Antibody replacements against a PemK family transcriptional regulator

A proline in a surface loop marks this site on the target, a bacterial PemK family transcriptional regulator. Nearby lie phenylalanine rings and acidic side chains, and the binder facing them is an antibody Fv. All structures and binding outcomes here come from computation, not measurement.

Target: MRRGEVRWHTFAAPDKRRPVLILTRASAIGFLNTLTVAPITSTMRGIPSEVFLDRADGFPADCAVNLDHIQTVPKAHLGSLIASLSSERMMEVQRATSFALGFDSSLI

Starting design: VH: QVQLQESGPGLVKPSQTLSLTCSFSGFSLSSGGYGLGWIRQPSGKGLEWLAYIYYLDYKFYNPSLKSRLTISKDTSKNQVSLKITSVTAADTAVYFCARVAYGYFDYWGQGTLVTVSS VL: DIQMTQSTSSLSASVGDRVTITCRASQRIGRQLAWYQQKPGKAVKLLIYYTSRLQSGVPSRFSGSGSGTDYTLTISSLQQEDFATYFCQQHLNYTATFGQGTKLEIK

Folding the sequences together gives this model.
């Protein structure tokens, strides 16, 4: 299980099964019981806190990583692997995360 | 259907402030997503992006012009405005508004000509 | 700041020809590249976003490709209505920069 993997996760009831992107620092994943993730949504808003994904990333339809909805989930509850994002795509995730959390002061 | 209409003063004297308004319909900047931006084109030249604003009031400016630009929205009127201070002849152009998603512009207005002249 | 270069300012072709327009970025842009069509007296029209994604309502004869710094727009069988100026635009890093444009003239 690595940073940049997309895996299935069922959120709390009434449950919604959706893909989540693992954000947790790679060196920490083996030691933690919970991981930080961002959900992937088909309801795309076109805003800077989202990262657009498509078939080139291994997804059957257009979708987006939603960095406005970062949360922690139990590592043991993460399901099967769907895709792994490239390092280049993970740099885009980093920029969108920095924007969503206000760490990009030069643009705000 | 998405529609965008620019309005502006037509003629502005040097050193004055240019004010532009984009009126839009067919989408919302209060709850729906997307943003709205301004692009200009001097006669016979290419396109230059100026600014855009997203529905969550996130604002982005062309770095070379940032000190002169102010973008704002009025969601109750479905309008986005751009102000450009201290205009010169180099600001003479057709000004377009366009809807923005992920930094690209999917619907454009017809444009409005602004001439800066004494 | 990311510069976009369209090295060809004007291109002539005949109806039915396959036409390729090129665009180069000053740095890698992660496929975040759009193409626009501008005709005199008409609104600018988005053709392609994210390098190869066709905007709704755009004819399938338009296609885009590329990676890294080098990108292309292809019209597979040129039609009379395709006489226009074509611009590329990068949409990485929350800024937008456009290429200088390529004017396509139909003989």
């Amino acid at each position: 299980m690595r940073r940049g993997e997309v895996r299935w996760h069922t959120f709390a009831a009434p449950d919604k099964r959706r893909p989540v992107l693992i954000l947790t620092r790679a060196s920490a994943i083996g030691f933690l019981n919970t991981l930080t993730v961002a959900p992937i949504t088909s309801t795309m808003r076109g805003i800077p806190s989202e990262v657009f994904l498509d078939r080139a990333d291994g997804f059957p339809a257009d979708c987006a990583v939603n960095l406005d909805h970062i949360q922690t989930v139990p590592k043991a509850h993460l399901g099967s692997l769907i895709a792994s994002l490239s390092s280049e795509r993970m740099m885009e995730v980093q920029r969108a995360t920095s924007f969503a959390l206000g760490f990009d002061s030069s643009l705000i | 259907q998405v529609q965008l209409q620019e309005s502006g003063p037509g003629l502005v004297k040097p050193s004055q402030t240019l004010s532009l308004t984009c009126s839009f319909s067919g989408f919302s900047l209060s709850s729906g997503g997307y943003g709205l931006g301004w692009i200009r084109q001097p006669s016979g030249k290419g396109l230059e992006w100026l600014a855009y604003i997203y529905y969550l009031d996130y604002k982005f400016y062309n770095p070379s012009l940032k000190s002169r630009l102010t973008i704002s929205k009025d969601t109750s009127k479905n309008q986005v405005s751009l102000k450009i201070t201290s205009v010169t002849a180099a600001d003479t152009a057709v000004y377009f508004c366009a809807r923005v998603a992920y930094g690209y512009f999917d619907y454009w207005g017809q444009g409005t000509l602004v001439t800066v002249s004494s | 700041d990311i510069q976009m270069t369209q090295s060809t300012s004007s291109l002539s072709a005949s109806v039915g020809d396959r036409v390729t327009i090129t665009c180069r970025a000053s740095q890698r842009i992660g496929r975040q590249l759009a193409w626009y069509q501008q005709k005199p007296g008409k609104a600018v029209k988005l053709l392609i976003y994210y390098t190869s994604r066709l905007q709704s309502g755009v004819p399938s004869r338009f296609s885009g490709s590329g990676s890294g710094t080098d990108y292309t727009l292809t019209i597979s069988s040129l039609q009379q209505e395709d006489f226009a100026t074509y611009f590329c635009q990068q949409h990485l890093n929350y800024t937008a920069t456009f290429g200088q444009g390529t004017k396509l003239e139909i003989k």

Numbering is sequential along each chain. Antibody residues are marked heavy or light; all others belong to the target.

Initially, heavy Tyr54, heavy Tyr58, heavy Phe60 and light Tyr94 surround Pro48, while the light chain reaches the acidic Asp54, Asp62, Glu88 and Glu92. Each step modifies the reference, meaning the best design so far, and is judged against it.

Is heavy glycine 103 to tryptophan, with light glutamine 32 to lysine, an upgrade over the reference? No, it is a large predicted downgrade. Heavy Gly103 has no steady target contact, and light Gln32 hydrogen-bonds to Glu92. The variant cannot be placed reliably on the target, so crowding by the bulky tryptophan is only a guess.

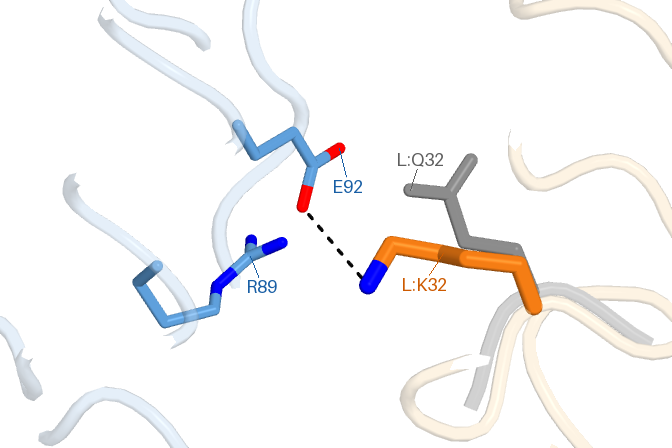
Light glutamine 32 to lysine near Arg89 and Glu92, with the old side chain gray, the new one orange and target residues blue. The close-ups each come from a single predicted structure, whose polar contacts are dashed; the text follows the consensus of the predictions, so the two can differ.

Would you expect light arginine 31 to phenylalanine and light arginine 53 to lysine to help engage the target? No, they are expected to hinder engagement. Light Arg31 only grazes Ala56, while light Arg53 forms salt bridges with Asp54 and Asp62. Lysine preserves positive charge and phenylalanine removes it, but without a dependable structure neither can be blamed.

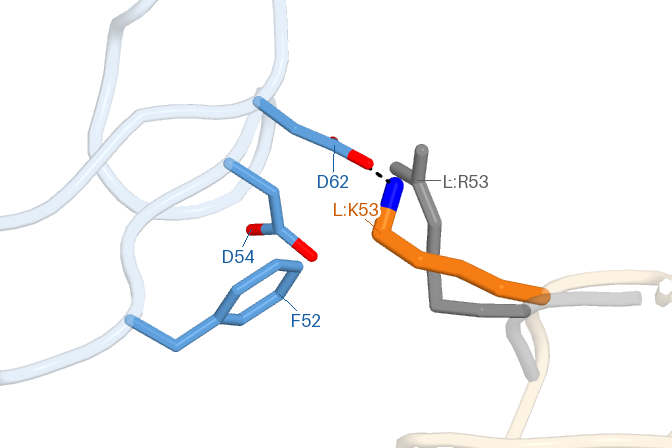
Light arginine 53 to lysine, beside target Phe52, Asp54 and Asp62.

Where does heavy tyrosine 55 to phenylalanine plus light tyrosine 94 to glycine belong: stronger binder, weaker binder or no change? A much weaker binder, by prediction. Heavy Tyr55 rests on Ile47; light Tyr94 lies against Pro48 and Phe99 and hydrogen-bonds to the backbone of Pro48 and Arg95. The new arrangement is uncertain, but glycine plausibly leaves a hole.

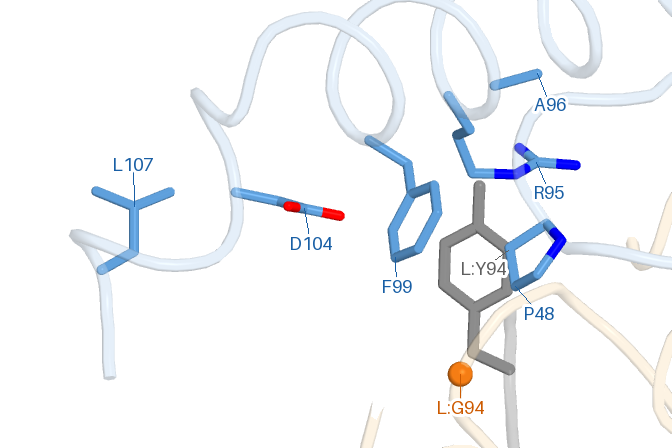
Light tyrosine 94 to glycine, among target Pro48, Arg95 and Phe99.

Do heavy tyrosine 34 to phenylalanine and heavy phenylalanine 60 to tyrosine improve recognition? No, predicted recognition worsens sharply. Heavy Tyr34 bonds to Arg45 backbone to backbone, and heavy Phe60 touches Pro48 and Phe99. Both replacements preserve the ring, yet no trustworthy complex emerges. The contacts do not explain so large a loss.

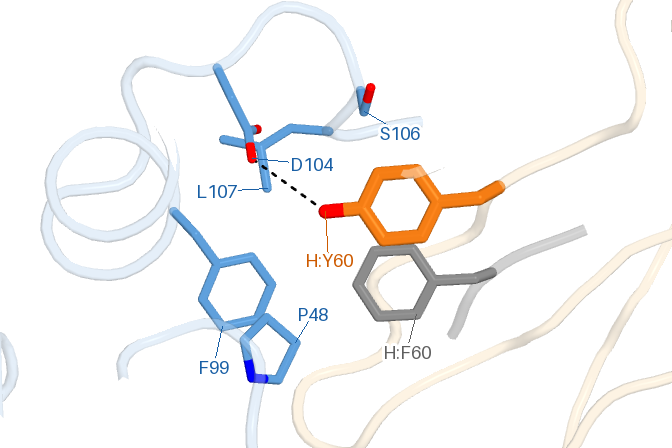
Heavy phenylalanine 60 to tyrosine, near target Pro48, Phe99 and Leu107.

Would you keep or drop heavy leucine 56 to tyrosine with light tyrosine 94 to arginine? Drop it; modelled binding suffers badly. Heavy Leu56 merely brushes Ile47, whereas light Tyr94 covers Pro48 and Phe99. A flexible, charged arginine may suit that nonpolar surface poorly, though the variant's position is unresolved.

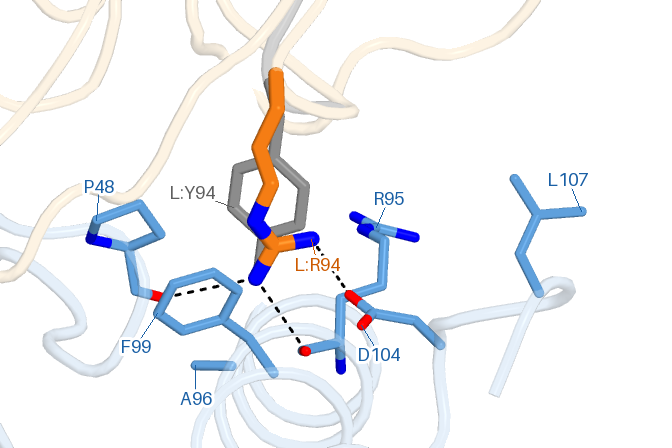
Light tyrosine 94 to arginine, with target Pro48, Arg95 and Phe99.

Is heavy tyrosine 102 to phenylalanine, with light arginine 53 to lysine, an upgrade? Yes, it is a predicted upgrade and becomes the reference. Without its hydroxyl, heavy 102 loses side-chain hydrogen bonds to Gly46 and Glu50, but keeps its backbone bond to Gly46 and gains Met44 and Phe52, nonpolar neighbours that probably suit phenylalanine. Light Lys53 retains the salt bridges to Asp54 and Asp62 and adds contact with Phe52. Either replacement could supply the gain.

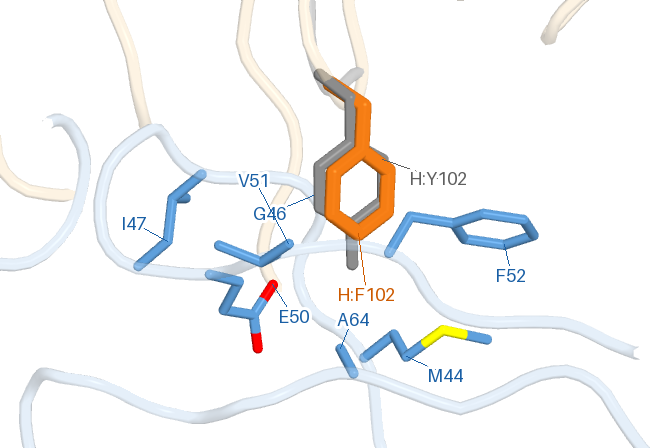
Heavy tyrosine 102 to phenylalanine, among target Met44, Gly46, Glu50 and Phe52.

Should heavy glycine 33 to methionine and heavy phenylalanine 102 to tyrosine help engagement? No, computed engagement seems unaffected, so the reference stands. Methionine lies against Arg45, which glycine hardly reaches. Tyrosine recovers its hydrogen bonds but gives up Met44, and heavy Tyr55 leaves Ile47. These gains and losses may cancel.

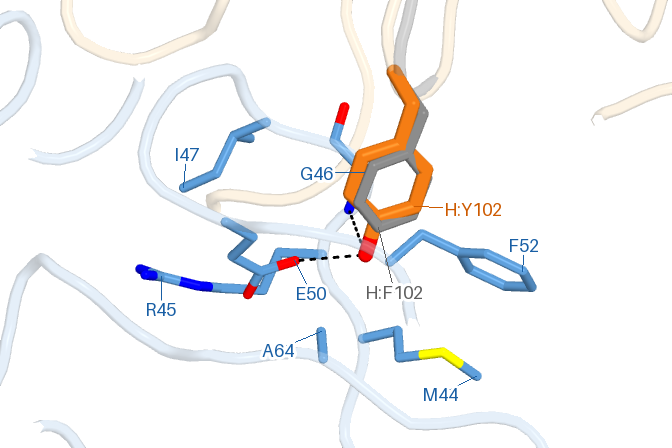
Heavy phenylalanine 102 to tyrosine, beside target Met44, Gly46 and Glu50.

Is heavy phenylalanine 60 to asparagine plus light glycine 30 to isoleucine stronger, weaker or unchanged? It is a stronger binder in the prediction, and the new reference. Heavy 60 withdraws from Pro48 and Phe99 and only skims Leu107 and Ile108. Light Ile30 settles against Glu88 and Glu92, perhaps filling space that glycine leaves empty. Light Tyr94 also gains Gly46 while losing Phe99 and its bond to the Arg95 backbone. The credit cannot be divided between the replacements.

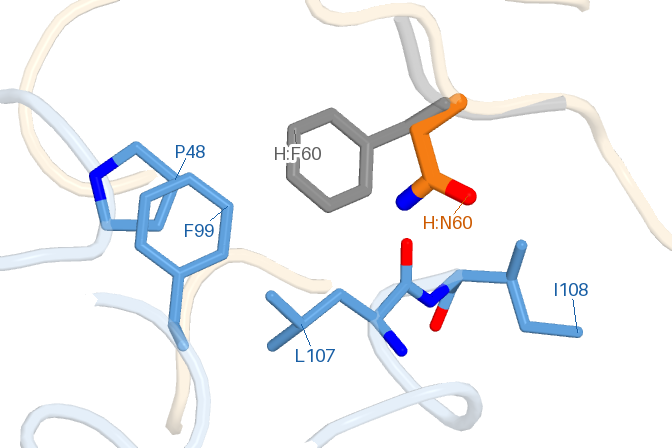
Heavy phenylalanine 60 to asparagine, with target Pro48, Phe99, Leu107 and Ile108.

Does heavy phenylalanine 102 to serine with light leucine 92 to asparagine confer better recognition? No, modelled recognition is far worse. Heavy Phe102 contacts Met44, Gly46 and Phe52, and light Leu92 leans on Glu92. Small polar side chains probably cannot replace that packing, although there is no reliable structure to confirm it.

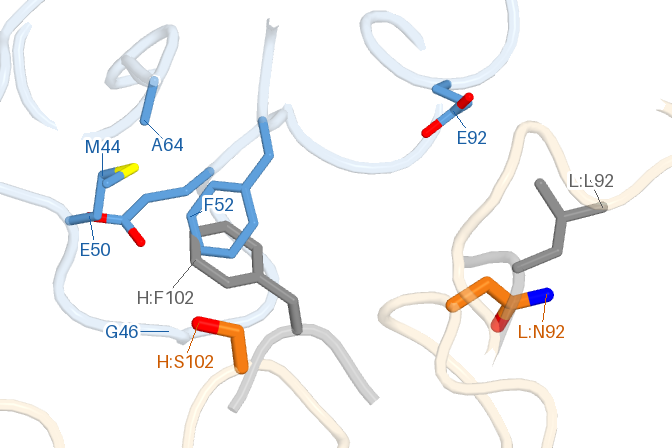
Heavy phenylalanine 102 to serine and light leucine 92 to asparagine, with target Met44, Phe52 and Glu92.

Is heavy tyrosine 58 to valine with light asparagine 93 to tyrosine worth keeping? Either way; predicted binding hardly shifts, and the reference stays. Valine keeps Phe99 but loses the packing and backbone hydrogen bond at Leu107. Light Tyr93 trades a hydrogen bond to Arg95 for broader contact across Met91, Glu92 and Arg95, which may compensate.

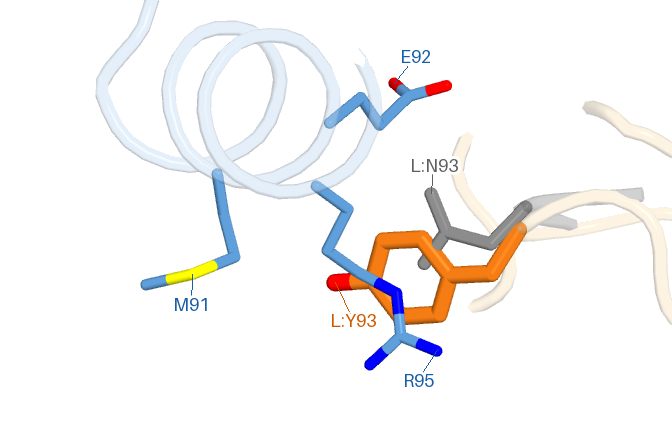
Light asparagine 93 to tyrosine, beside target Met91, Glu92 and Arg95.

Does heavy asparagine 60 to phenylalanine with light tyrosine 50 to proline upgrade the reference? No, it is a steep computed downgrade. Heavy Phe60 regains Pro48 and Phe99, and proline still touches Phe52. However, light Lys53 loses its Asp54 salt bridge, light Leu92 leaves Glu92, and light Asn93 loses its Arg95 hydrogen bond. Proline's constrained backbone may disturb how the light chain sits.

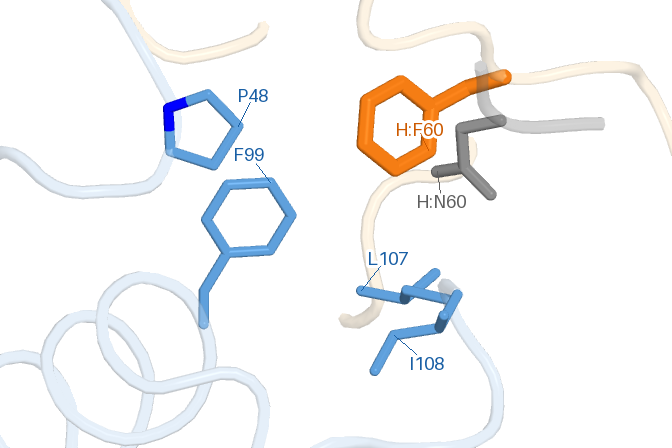
Heavy asparagine 60 to phenylalanine, near target Pro48, Phe99 and Leu107.

Would you expect help from heavy tyrosine 58 to phenylalanine and light glutamine 32 to histidine? No, they are predicted to hinder engagement. Histidine preserves the hydrogen bond to Glu92. Heavy Phe58 keeps Phe99 but loses Leu107, having no hydroxyl to offer its backbone, and light Tyr94 loses Gly46 and Arg95. Together these losses may account for the decline.

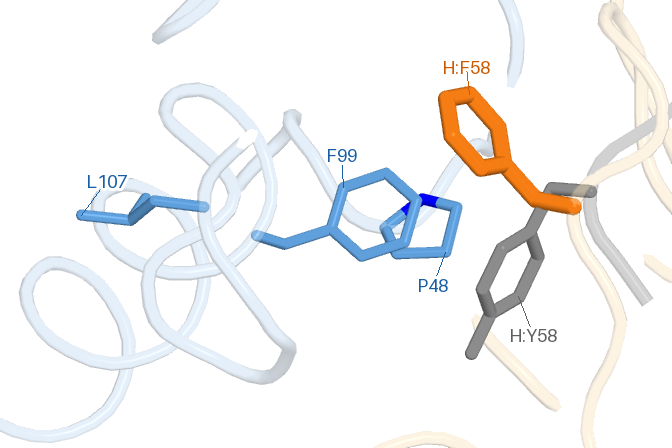
Heavy tyrosine 58 to phenylalanine, with target Pro48, Phe99 and Leu107.

Which bin fits heavy asparagine 60 to phenylalanine plus heavy phenylalanine 102 to tyrosine: stronger, weaker or no change? Weaker, as modelled. The restored phenylalanine meets Pro48 and Phe99 again, and the tyrosine hydroxyl bonds to Gly46 and Glu50. Yet light Tyr94 loses its hold on Gly46 and Ile47, suggesting that local gains can cost a better fit elsewhere.

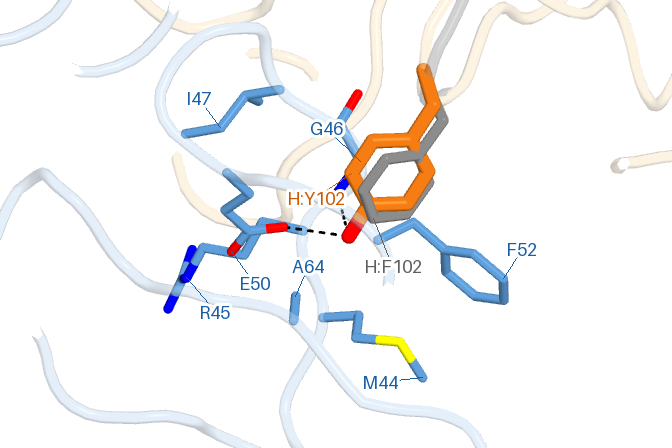
Heavy phenylalanine 102 to tyrosine, near target Gly46, Ile47, Glu50 and Phe52.

Do heavy tyrosine 58 to leucine and light arginine 28 to isoleucine improve recognition? No, predicted recognition worsens. Leucine holds Phe99 but not Leu107, and isoleucine scarcely reaches Glu88, arginine's salt-bridge partner. Both positions surrender a polar interaction, and either could contribute.

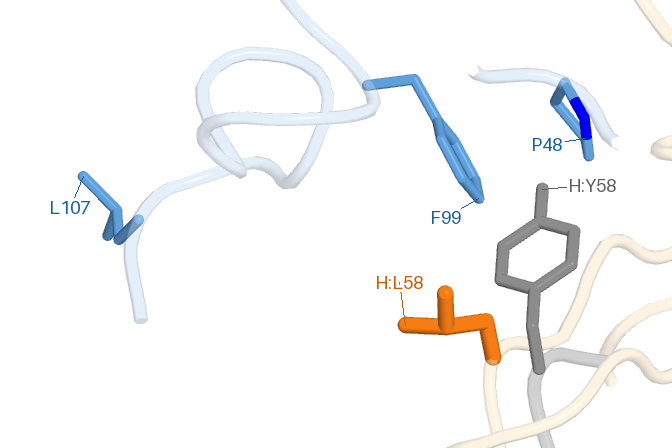
Heavy tyrosine 58 to leucine, beside target Pro48, Phe99 and Leu107.

Would you keep or drop light arginine 28 to asparagine with light tyrosine 94 to phenylalanine? Either way; computed binding is about level, so the reference remains. The Glu88 salt bridge disappears, as do the hydroxyl's bonds to the Ile47 and Glu50 backbone. The ring still covers Gly46, Ile47, Pro48 and Arg95, suggesting that its packing matters more than those polar links.

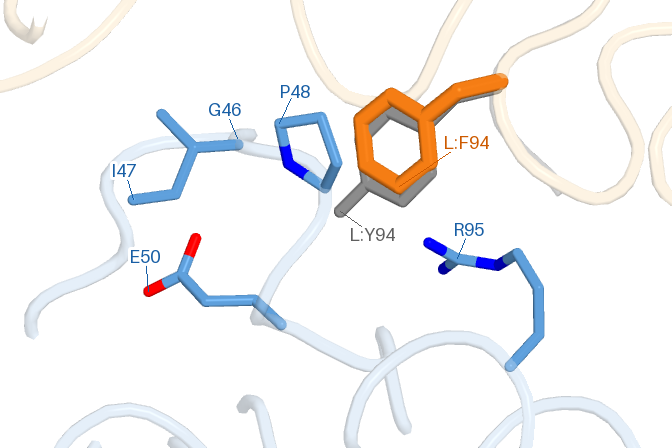
Light tyrosine 94 to phenylalanine, among target Gly46, Ile47, Pro48 and Arg95.

Is heavy tyrosine 54 to histidine with light tyrosine 50 to histidine an upgrade? No, the predicted downgrade is large. Heavy His54 retains Pro48 but loses Ile47, while light His50 still meets Phe52. Smaller, more polar rings may cover these nonpolar residues poorly, though the modest contact change does not explain the size of the drop.

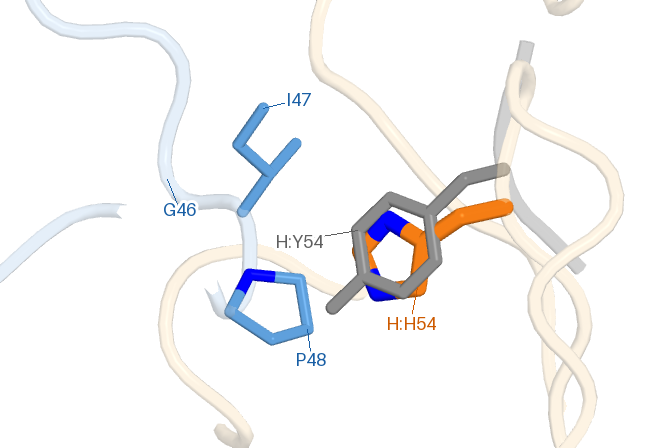
Heavy tyrosine 54 to histidine, beside target Gly46, Ile47 and Pro48.

Should light tyrosine 94 to threonine and light threonine 95 to leucine help engagement? No, they are expected to hinder it severely. Light Thr94 keeps none of the tyrosine's steady contacts, and light 95 makes none before or after. Light Asn93 also lets go of Arg95. Threonine is probably too short to stand in for the ring.

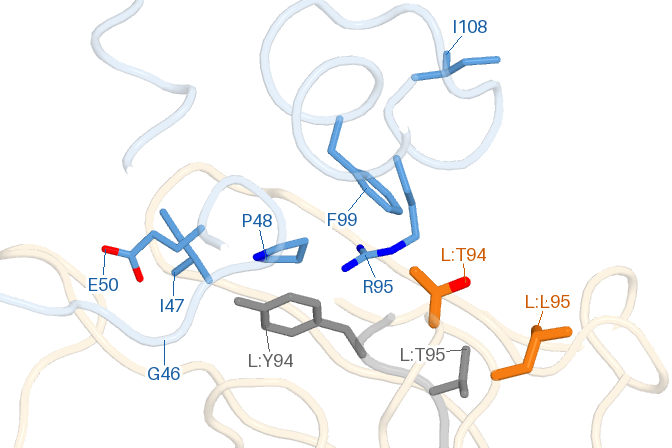
Light tyrosine 94 to threonine and light threonine 95 to leucine, with target Ile47, Pro48 and Arg95.

How would you sort heavy tyrosine 54 to arginine plus light arginine 28 to lysine: stronger, weaker or no change? Far weaker, by prediction. Lysine could in principle still pair with Glu88, whereas arginine puts charge where a ring rests on Ile47 and Pro48. That mismatch is a plausible cause, but the variant has no convincing placement.

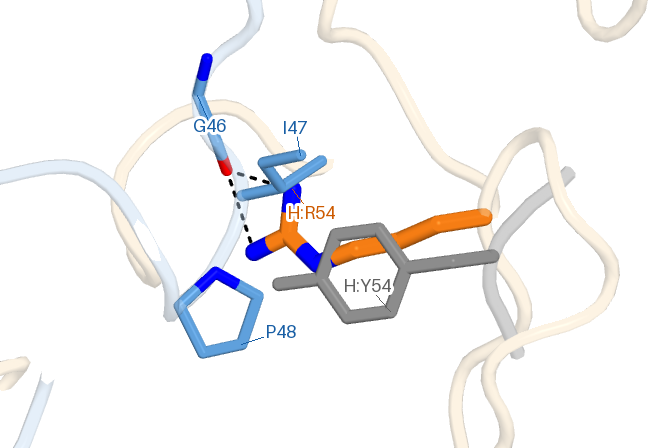
Heavy tyrosine 54 to arginine, near target Gly46, Ile47 and Pro48.

The best design overall carries heavy phenylalanine 60 to asparagine, heavy tyrosine 102 to phenylalanine, light glycine 30 to isoleucine and light arginine 53 to lysine. Its predicted binding is far better than the starting design's, with moderate confidence in the modelled interface.

Final design: VH: QVQLQESGPGLVKPSQTLSLTCSFSGFSLSSGGYGLGWIRQPSGKGLEWLAYIYYLDYKNYNPSLKSRLTISKDTSKNQVSLKITSVTAADTAVYFCARVAFGYFDYWGQGTLVTVSS VL: DIQMTQSTSSLSASVGDRVTITCRASQRIIRQLAWYQQKPGKAVKLLIYYTSKLQSGVPSRFSGSGSGTDYTLTISSLQQEDFATYFCQQHLNYTATFGQGTKLEIK

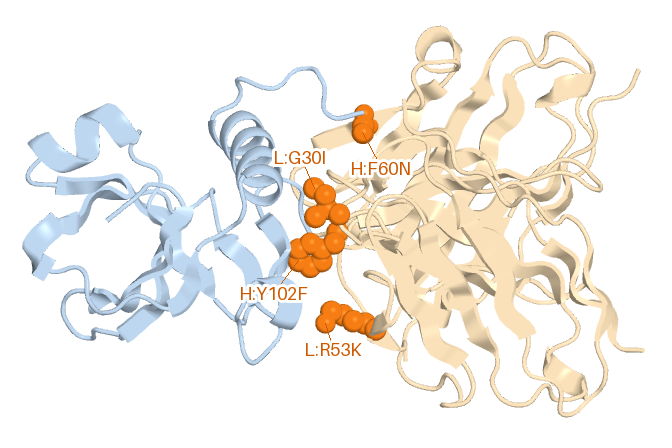
The final complex, with the target pale blue, the binder pale orange and side chains that differ from the start as orange spheres.

The predictions favor aromatic cover for the target's Met44 to Pro48 loop and nearby Phe52: tyrosine at heavy 54 and light 50, phenylalanine at heavy 102, and tyrosine or phenylalanine at light 94. Around this core they favor asparagine at heavy 60 together with isoleucine at light 30, and lysine at light 53 facing Asp54 and Asp62. Heavy Tyr58 spans Phe99 and Leu107, although valine is tolerated alongside light Tyr93. The salt bridge from light 28 to Glu88 appears dispensable.

Because the replacements come in pairs, these preferences are inferences. With that caution, the predictions argue against small, charged or more polar substitutes for the core rings, against proline at light 50, and against assuming that an extra hydrogen bond outweighs well-fitted nonpolar packing.